Nanobody mutations at a helical site on a Methanosarcina kinesin

The target is a Methanosarcina protein annotated as kinesin, possibly a single domain of it.

Target sequence: MSEKVLGPQHPDVAITLNNLAILYYYTERCNEALPLFKCSLKIFESKPGSAHPYFKMIEQSIEVLKAKTEEK

Starting nanobody: QVQLQESGGGLVQPGGSLRLSCAASGLTISNHDMSWYRQAPGKERELVATTYFRSGRLQYADSVKGRFTISRDNAKNTVSLQMNSLKPEDTAVYYCNLTSPTPFGLDFYWGQGTQVTVSS

Computed backbone of the complex, before any changes:
């Protein structure tokens, strides 16, 4: 849906990935949440950029998920 | 505003025990995952234990399994860490952590930390 109207680098795709990642976190599927936050961070880095408050929130989420999974 | 206050740290001999406590204010812990982290000088902060609110599942770092026990008391809005059979390698500042979801990711609240020193 978002991909048909918006390119894969559009910020709305990143927001959708964040929402799915949060759901995975709440169902204790941290290994599945982690790559979604990483993908969202990559999109936000290019637009709107790393100064955006949501970028820092996504970075924090990745750090905690790394600690709670086998990935460091 | 959410605040976390750790207590119970101190100096103890190897083989000894300590019980850390973390009091939360500004929100209830019953709907949040609570964790203990630690940081030794010159090292990165590492996860020690987590208590998950939905399942009640407990997660421990391999280095502390069988020695440390995390527990929560929703009525007192506290989380605790019972530390037994302490080793010099357990020397660190211990931090309480609360994970709170937001519409845009996970937000985290940290306490100030409490020093645990295990020394002969």
């Amino acid at each position: 849906m978002s991909e048909k109207v918006l390119g894969p680098q559009h910020p709305d795709v990143a927001i959708t990935l964040n929402n799915l990642a949060i759901l995975y976190y709440y169902t204790e599927r941290c290994n599945e949440a982690l790559p979604l936050f990483k993908c969202s961070l990559k999109i936000f880095e290019s637009k709107p950029g790393s100064a955006h408050p949501y970028f820092k929130m996504i970075e924090q989420s990745i750090e905690v998920l790394k600690a709670k999974t086998e990935e460091k | 505003q959410v605040q976390l206050q750790e207590s119970g740290g101190g100096l103890v001999q190897p083989g000894g025990s300590l019980r850390l406590s973390c009091a939360a204010s500004g929100l209830t812990i019953s709907n949040h995952d609570m964790s203990w982290y630690r940081q030794a000088p010159g090292k990165e902060r590492e996860l020690v234990a987590t208590t998950y609110f939905r399942s009640g599942r407990l997660q421990y770092a391999d280095s502390v399994k069988g020695r440390f026990t995390i527990s929560r008391d929703n009525a007192k809005n506290t989380v605790s860490l019972q530390m037994n059979s302490l080793k010099p390698e357990d020397t660190a500042v211990y931090y309480c952590n609360l994970t709170s979801p937001t519409p845009f990711g996970l937000d985290f609240y940290w306490g100030q930390g409490t020093q645990v020193t295990v020394s002969s």

The target site is mostly helical, with nonpolar side chains (I22, M57, V64, L65), tyrosines (Y25, Y26, Y54) and polar groups (N18, N19, Q60, S61, K68). Its loops add E28 and E70. Numbering is sequential along each chain, with no antibody scheme.

All structures and outcomes here are computed rather than measured. Each mutant is compared with the parent sequence, the best design so far. Mutations are always in the binder.

1. T99I, P101A and D107Q alter CDR3, where T99 rests on target Y25, P101 rests on target Y26, and D107 grazes target M57 and Q60. Would you expect them to help the binder engage? Prediction: No, engagement seems unaffected, and the parent sequence stays. I99 also reaches target V64 and K68, and binder S35 and T50 hydrogen-bond to that lysine, but binder F104 loses its backbone bond to target N18. Gains and losses may cancel.

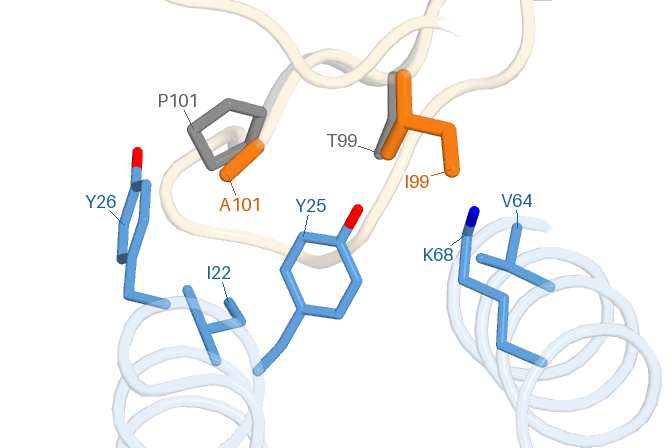
T99I and P101A near target Y25, Y26 and K68, with old side chains gray, new ones orange and target residues blue. In every panel, a dashed line is a polar contact in that particular model; the discussion ignores those that don't recur across predictions.

2. F53M replaces a CDR2 ring lying against target Y26. Is this mutant an improvement or a regression? Prediction: Neither; it performs on par and is not kept. Methionine finds no lasting contact, suggesting that the ring contributes little.

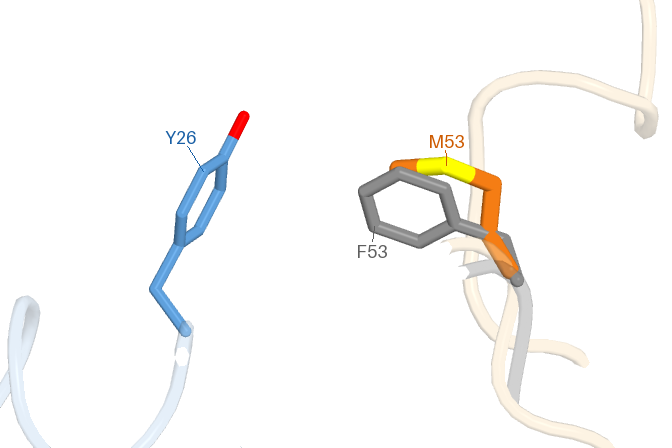
F53M beside target Y26.

3. D107H changes the CDR3 aspartate that grazes target M57 and Q60. If you introduce it, does binding go down? Prediction: No, it holds steady, and the parent sequence stays. Histidine has no stable partner, while binder F53 leaves target Y26 and binder T102 leaves target M57. These contacts appear dispensable here.

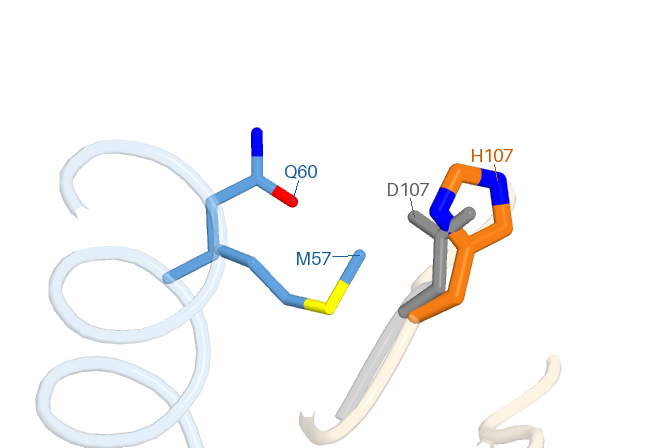
D107H near target M57 and Q60.

4. F108T puts a small polar residue in place of a CDR3 ring that sits on target Q60 and V64. Would you expect it to help? Prediction: Yes, it should help greatly, and F108T is carried forward. Threonine only brushes those residues, but binder Y52 gains target K68 and binder P101 gains target I22. Removing bulk may let the rest of the interface settle.

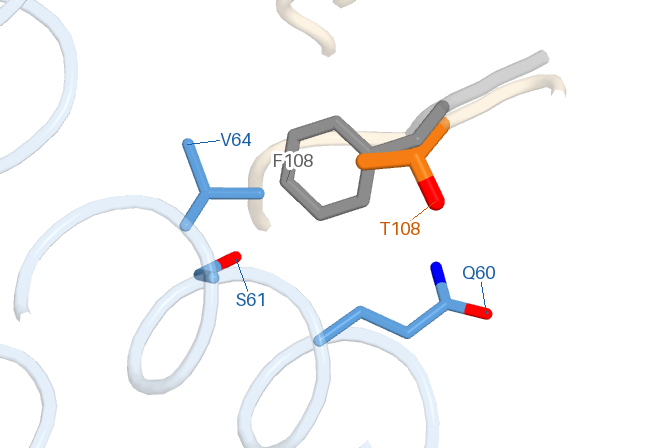
F108T beside target Q60, S61 and V64.

5. Y52V shrinks a CDR2 residue that lies against target E28 and K68. Is it an improvement or a regression? Prediction: A regression, so Y52 stays. Valine touches only the glutamate, apparently too short to cover the lysine as well. A new salt bridge from binder D33 to target K68 does not compensate.

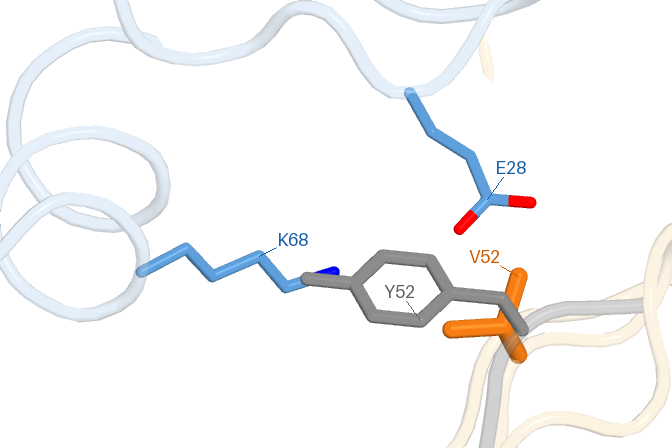
Y52V near target E28 and K68.

6. L106R changes a CDR3 leucine nestled among target I22, Y25, S61, V64 and L65, with its backbone bonded to that serine. Does binding go down? Prediction: Yes, it drops sharply, so L106 stays. The mutant cannot be placed reliably on the target. A long, charged side chain probably fits poorly in this largely nonpolar pocket.

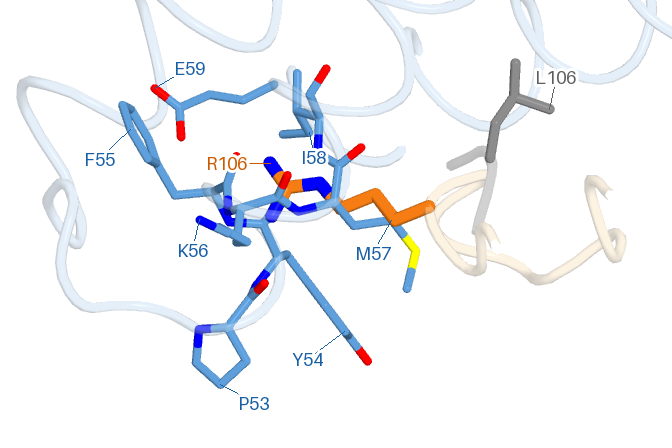
L106R overlaid on the parent's pose, with target P53 through E59.

7. S35T, Y52P and F53Y span CDR1 and CDR2. S35 grazes target K68, Y52 covers target E28 and K68, and F53 now has no stable partner. Would you expect the trio to help? Prediction: No, it should severely hinder engagement, and it is discarded. No dependable binding arrangement emerges. Proline removes the ring at 52 and may distort CDR2, but the three effects cannot be separated.

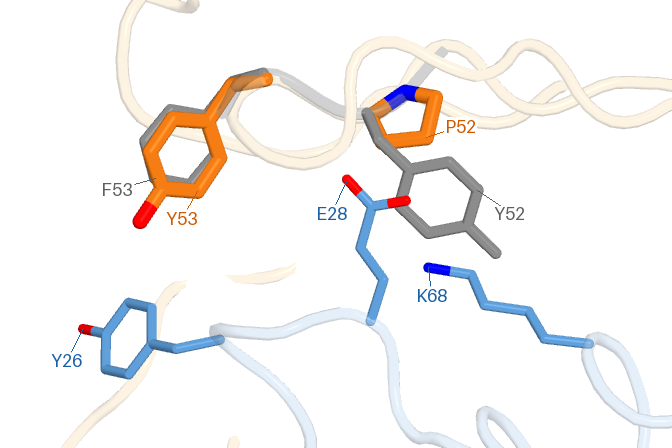
Y52P and F53Y overlaid on the parent's pose, with target Y26, E28 and K68.

8. Q59N shortens a CDR2 glutamine that touches target K68 and hydrogen-bonds to its backbone. Is it an improvement or a regression? Prediction: A regression, so Q59 stays. Asparagine holds no lasting contact, probably because its amide falls one carbon short.

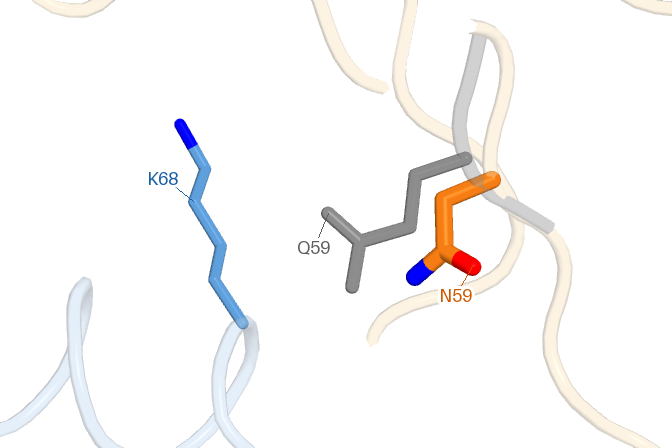
Q59N near target K68.

9. D33N neutralizes a CDR1 aspartate that rests on target Y25 and hydrogen-bonds to it. Does binding go down? Prediction: No, it holds steady, and the parent sequence stays. Asparagine keeps both interactions, so hydrogen bonding seems to matter more here than charge.

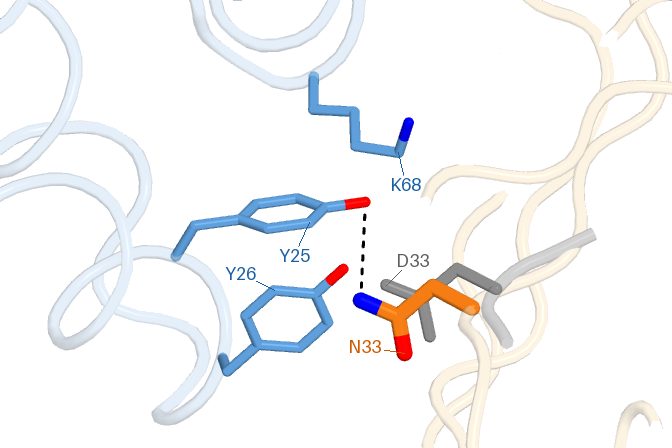
D33N near target Y25, Y26 and K68.

10. T102L places a larger, nonpolar residue where a CDR3 threonine meets target M57. Would you expect it to help? Prediction: No, it should hinder engagement, so T102 stays. Leucine still touches that methionine, while binder D107 loses it. The contacts do not clearly explain the decline.

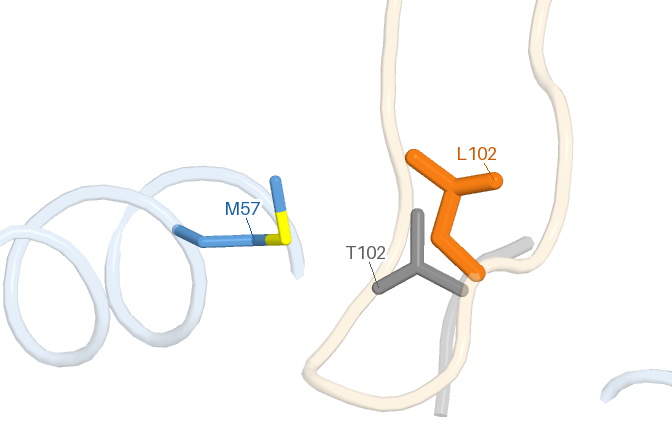
T102L beside target M57.

11. Q59Y puts a ring in place of the glutamine bonded to the backbone of target K68. Is it an improvement or a regression? Prediction: A regression, and it is discarded. Tyrosine lies against target E71 instead, which also engages binder Y52 and R57. As with Q59N, losing the backbone bond is a likely cost.

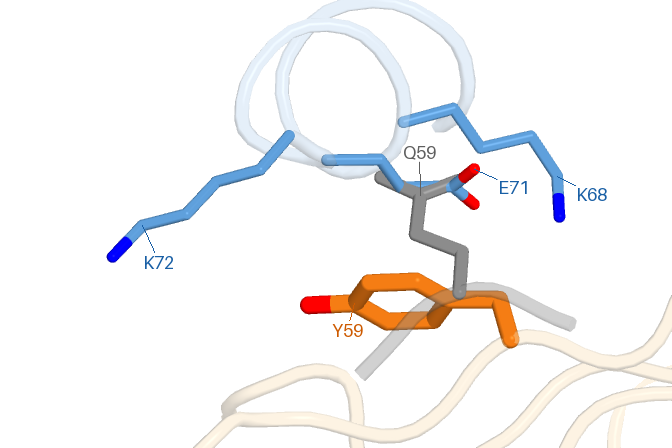
Q59Y near target K68, E71 and K72.

12. Y52W enlarges the ring covering target E28 and K68. If you introduce it, does binding go down? Prediction: No, it goes up, and Y52W joins F108T in the parent sequence. Tryptophan keeps both partners and adds target Y25 and C30, while binder R57 gains a salt bridge to target E70. Taken with Y52V, this suggests that the spot suits a broad aromatic surface.

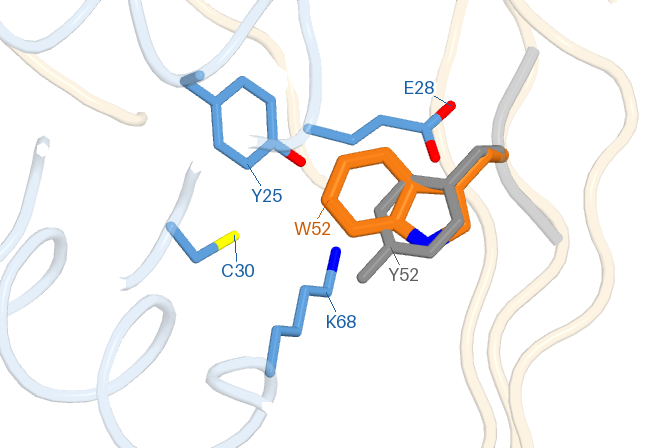
Y52W among target Y25, E28, C30 and K68.

13. F104G, G105M and T108D alter CDR3. F104 touches target I15 and Y54 and bonds through its backbone to target N18. G105 grazes target I22, F37, M57 and S61, and T108 brushes target Q60 and V64. Would you expect these mutations to help? Prediction: No, they should severely hinder engagement, and none is kept. G104 makes backbone bonds to target N18 and N19 but lacks the ring's packing, M105 meets target M57, and D108 meets target V64. A looser loop or a charge against valine could be responsible, though neither is tested alone.

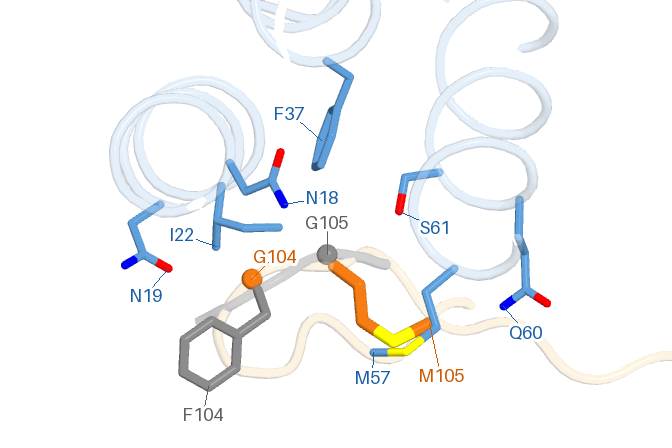
F104G and G105M near target N18, N19, I22 and M57.

14. P101A, F104T and G105V alter the same loop. P101 rests on target I22, Y25 and Y26, F104 on target I15 and Y54, and G105 makes only glancing contacts. Is this mutant an improvement or a regression? Prediction: An improvement, and all three are carried forward. A101 keeps proline's partners, T104 retains the backbone bond to target N18 and hydrogen-bonds to target Y54, and V105 meets target M57. The backbone of binder P103 also bonds to target N19. The added bonds and packing may both help, but no single mutation can be credited.

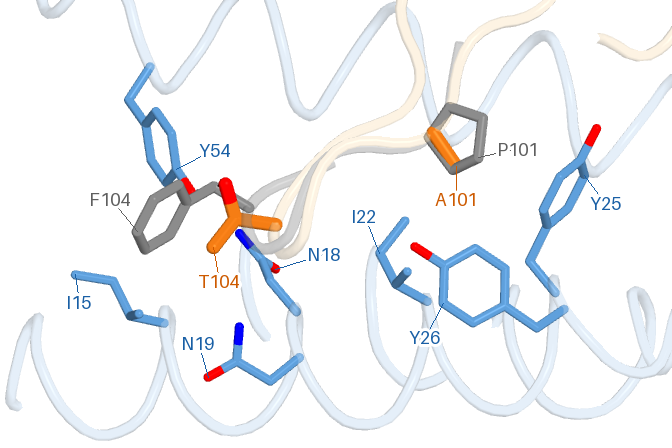
F104T and P101A near target N18, N19, I22, Y26 and Y54.

15. T99V swaps a hydroxyl for a methyl in a CDR3 threonine that now hydrogen-bonds to target K68. Does binding go down? Prediction: Yes, it drops sharply, so T99 stays. Valine lies against target Y25 and V64, binder S35 and T50 bond to the lysine instead, and binder R57 and Q59 lose target E70. The hydroxyl may hold this region in place. T99I was tolerated in mutant 1, perhaps because that parent lacked the threonine's bond.

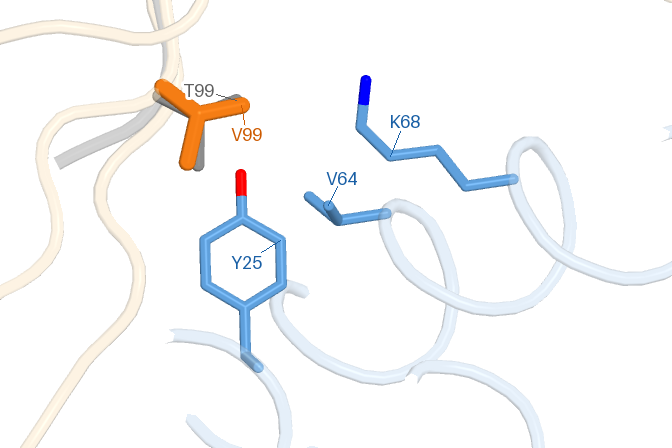
T99V near target Y25, V64 and K68.

16. T99V, T104V and V105Q replace the threonines bonded to target K68 and Y54 and the valine on target M57. Would you expect them to help? Prediction: No, they should severely hinder engagement, and the parent sequence stays. Both hydroxyl bonds vanish, V104 and Q105 lie against target M57, and binder L47 and W52 lose target K68. T99V is very costly alone, so the effect of the other two is uncertain.

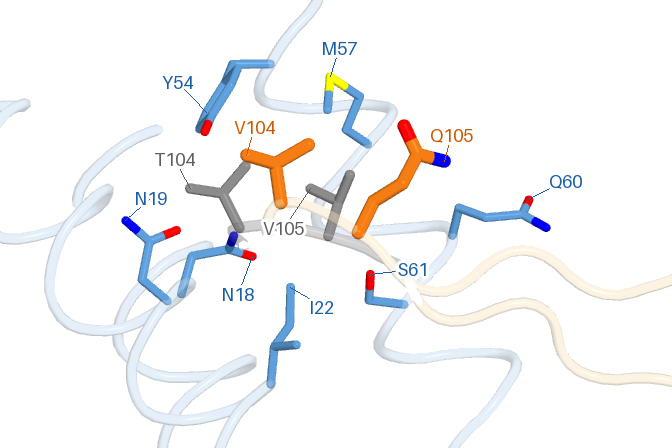
T104V and V105Q near target N18, Y54, M57 and S61.

The best design carries Y52W, P101A, F104T, G105V and F108T. It is predicted to bind far better than the starting nanobody, and its interface is modelled with confidence.

Final sequence: QVQLQESGGGLVQPGGSLRLSCAASGLTISNHDMSWYRQAPGKERELVATTWFRSGRLQYADSVKGRFTISRDNAKNTVSLQMNSLKPEDTAVYYCNLTSATPTVLDTYWGQGTQVTVSS

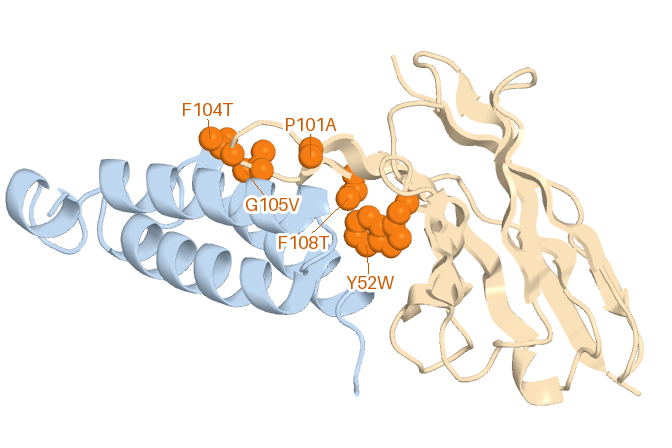
The final complex, with the target pale blue, the binder pale orange and mutated side chains as orange spheres.

For this target, the predictions favor a binder with leucine at 106 in the nonpolar pocket, a broad aromatic at 52 spanning target Y25, E28, C30 and K68, and a small, uncharged threonine at 108. They also favor well-placed polar groups: binder T99 and Q59 bonding to target K68, binder R57 pairing with target E28 and E70, and aspartate or asparagine at 33 bonding to target Y25. Binder A101, T104 and V105 are favored as a set, while positions 53 and 107 seem tolerant.

The predictions argue against arginine at 106, phenylalanine at 108, valine at 52, leucine at 102, a shorter or aromatic residue at 59, and removing the hydroxyl at 99 once it bonds to the target. Proline at 52, glycine at 104 and aspartate at 108 are suspect, but appear only in combinations.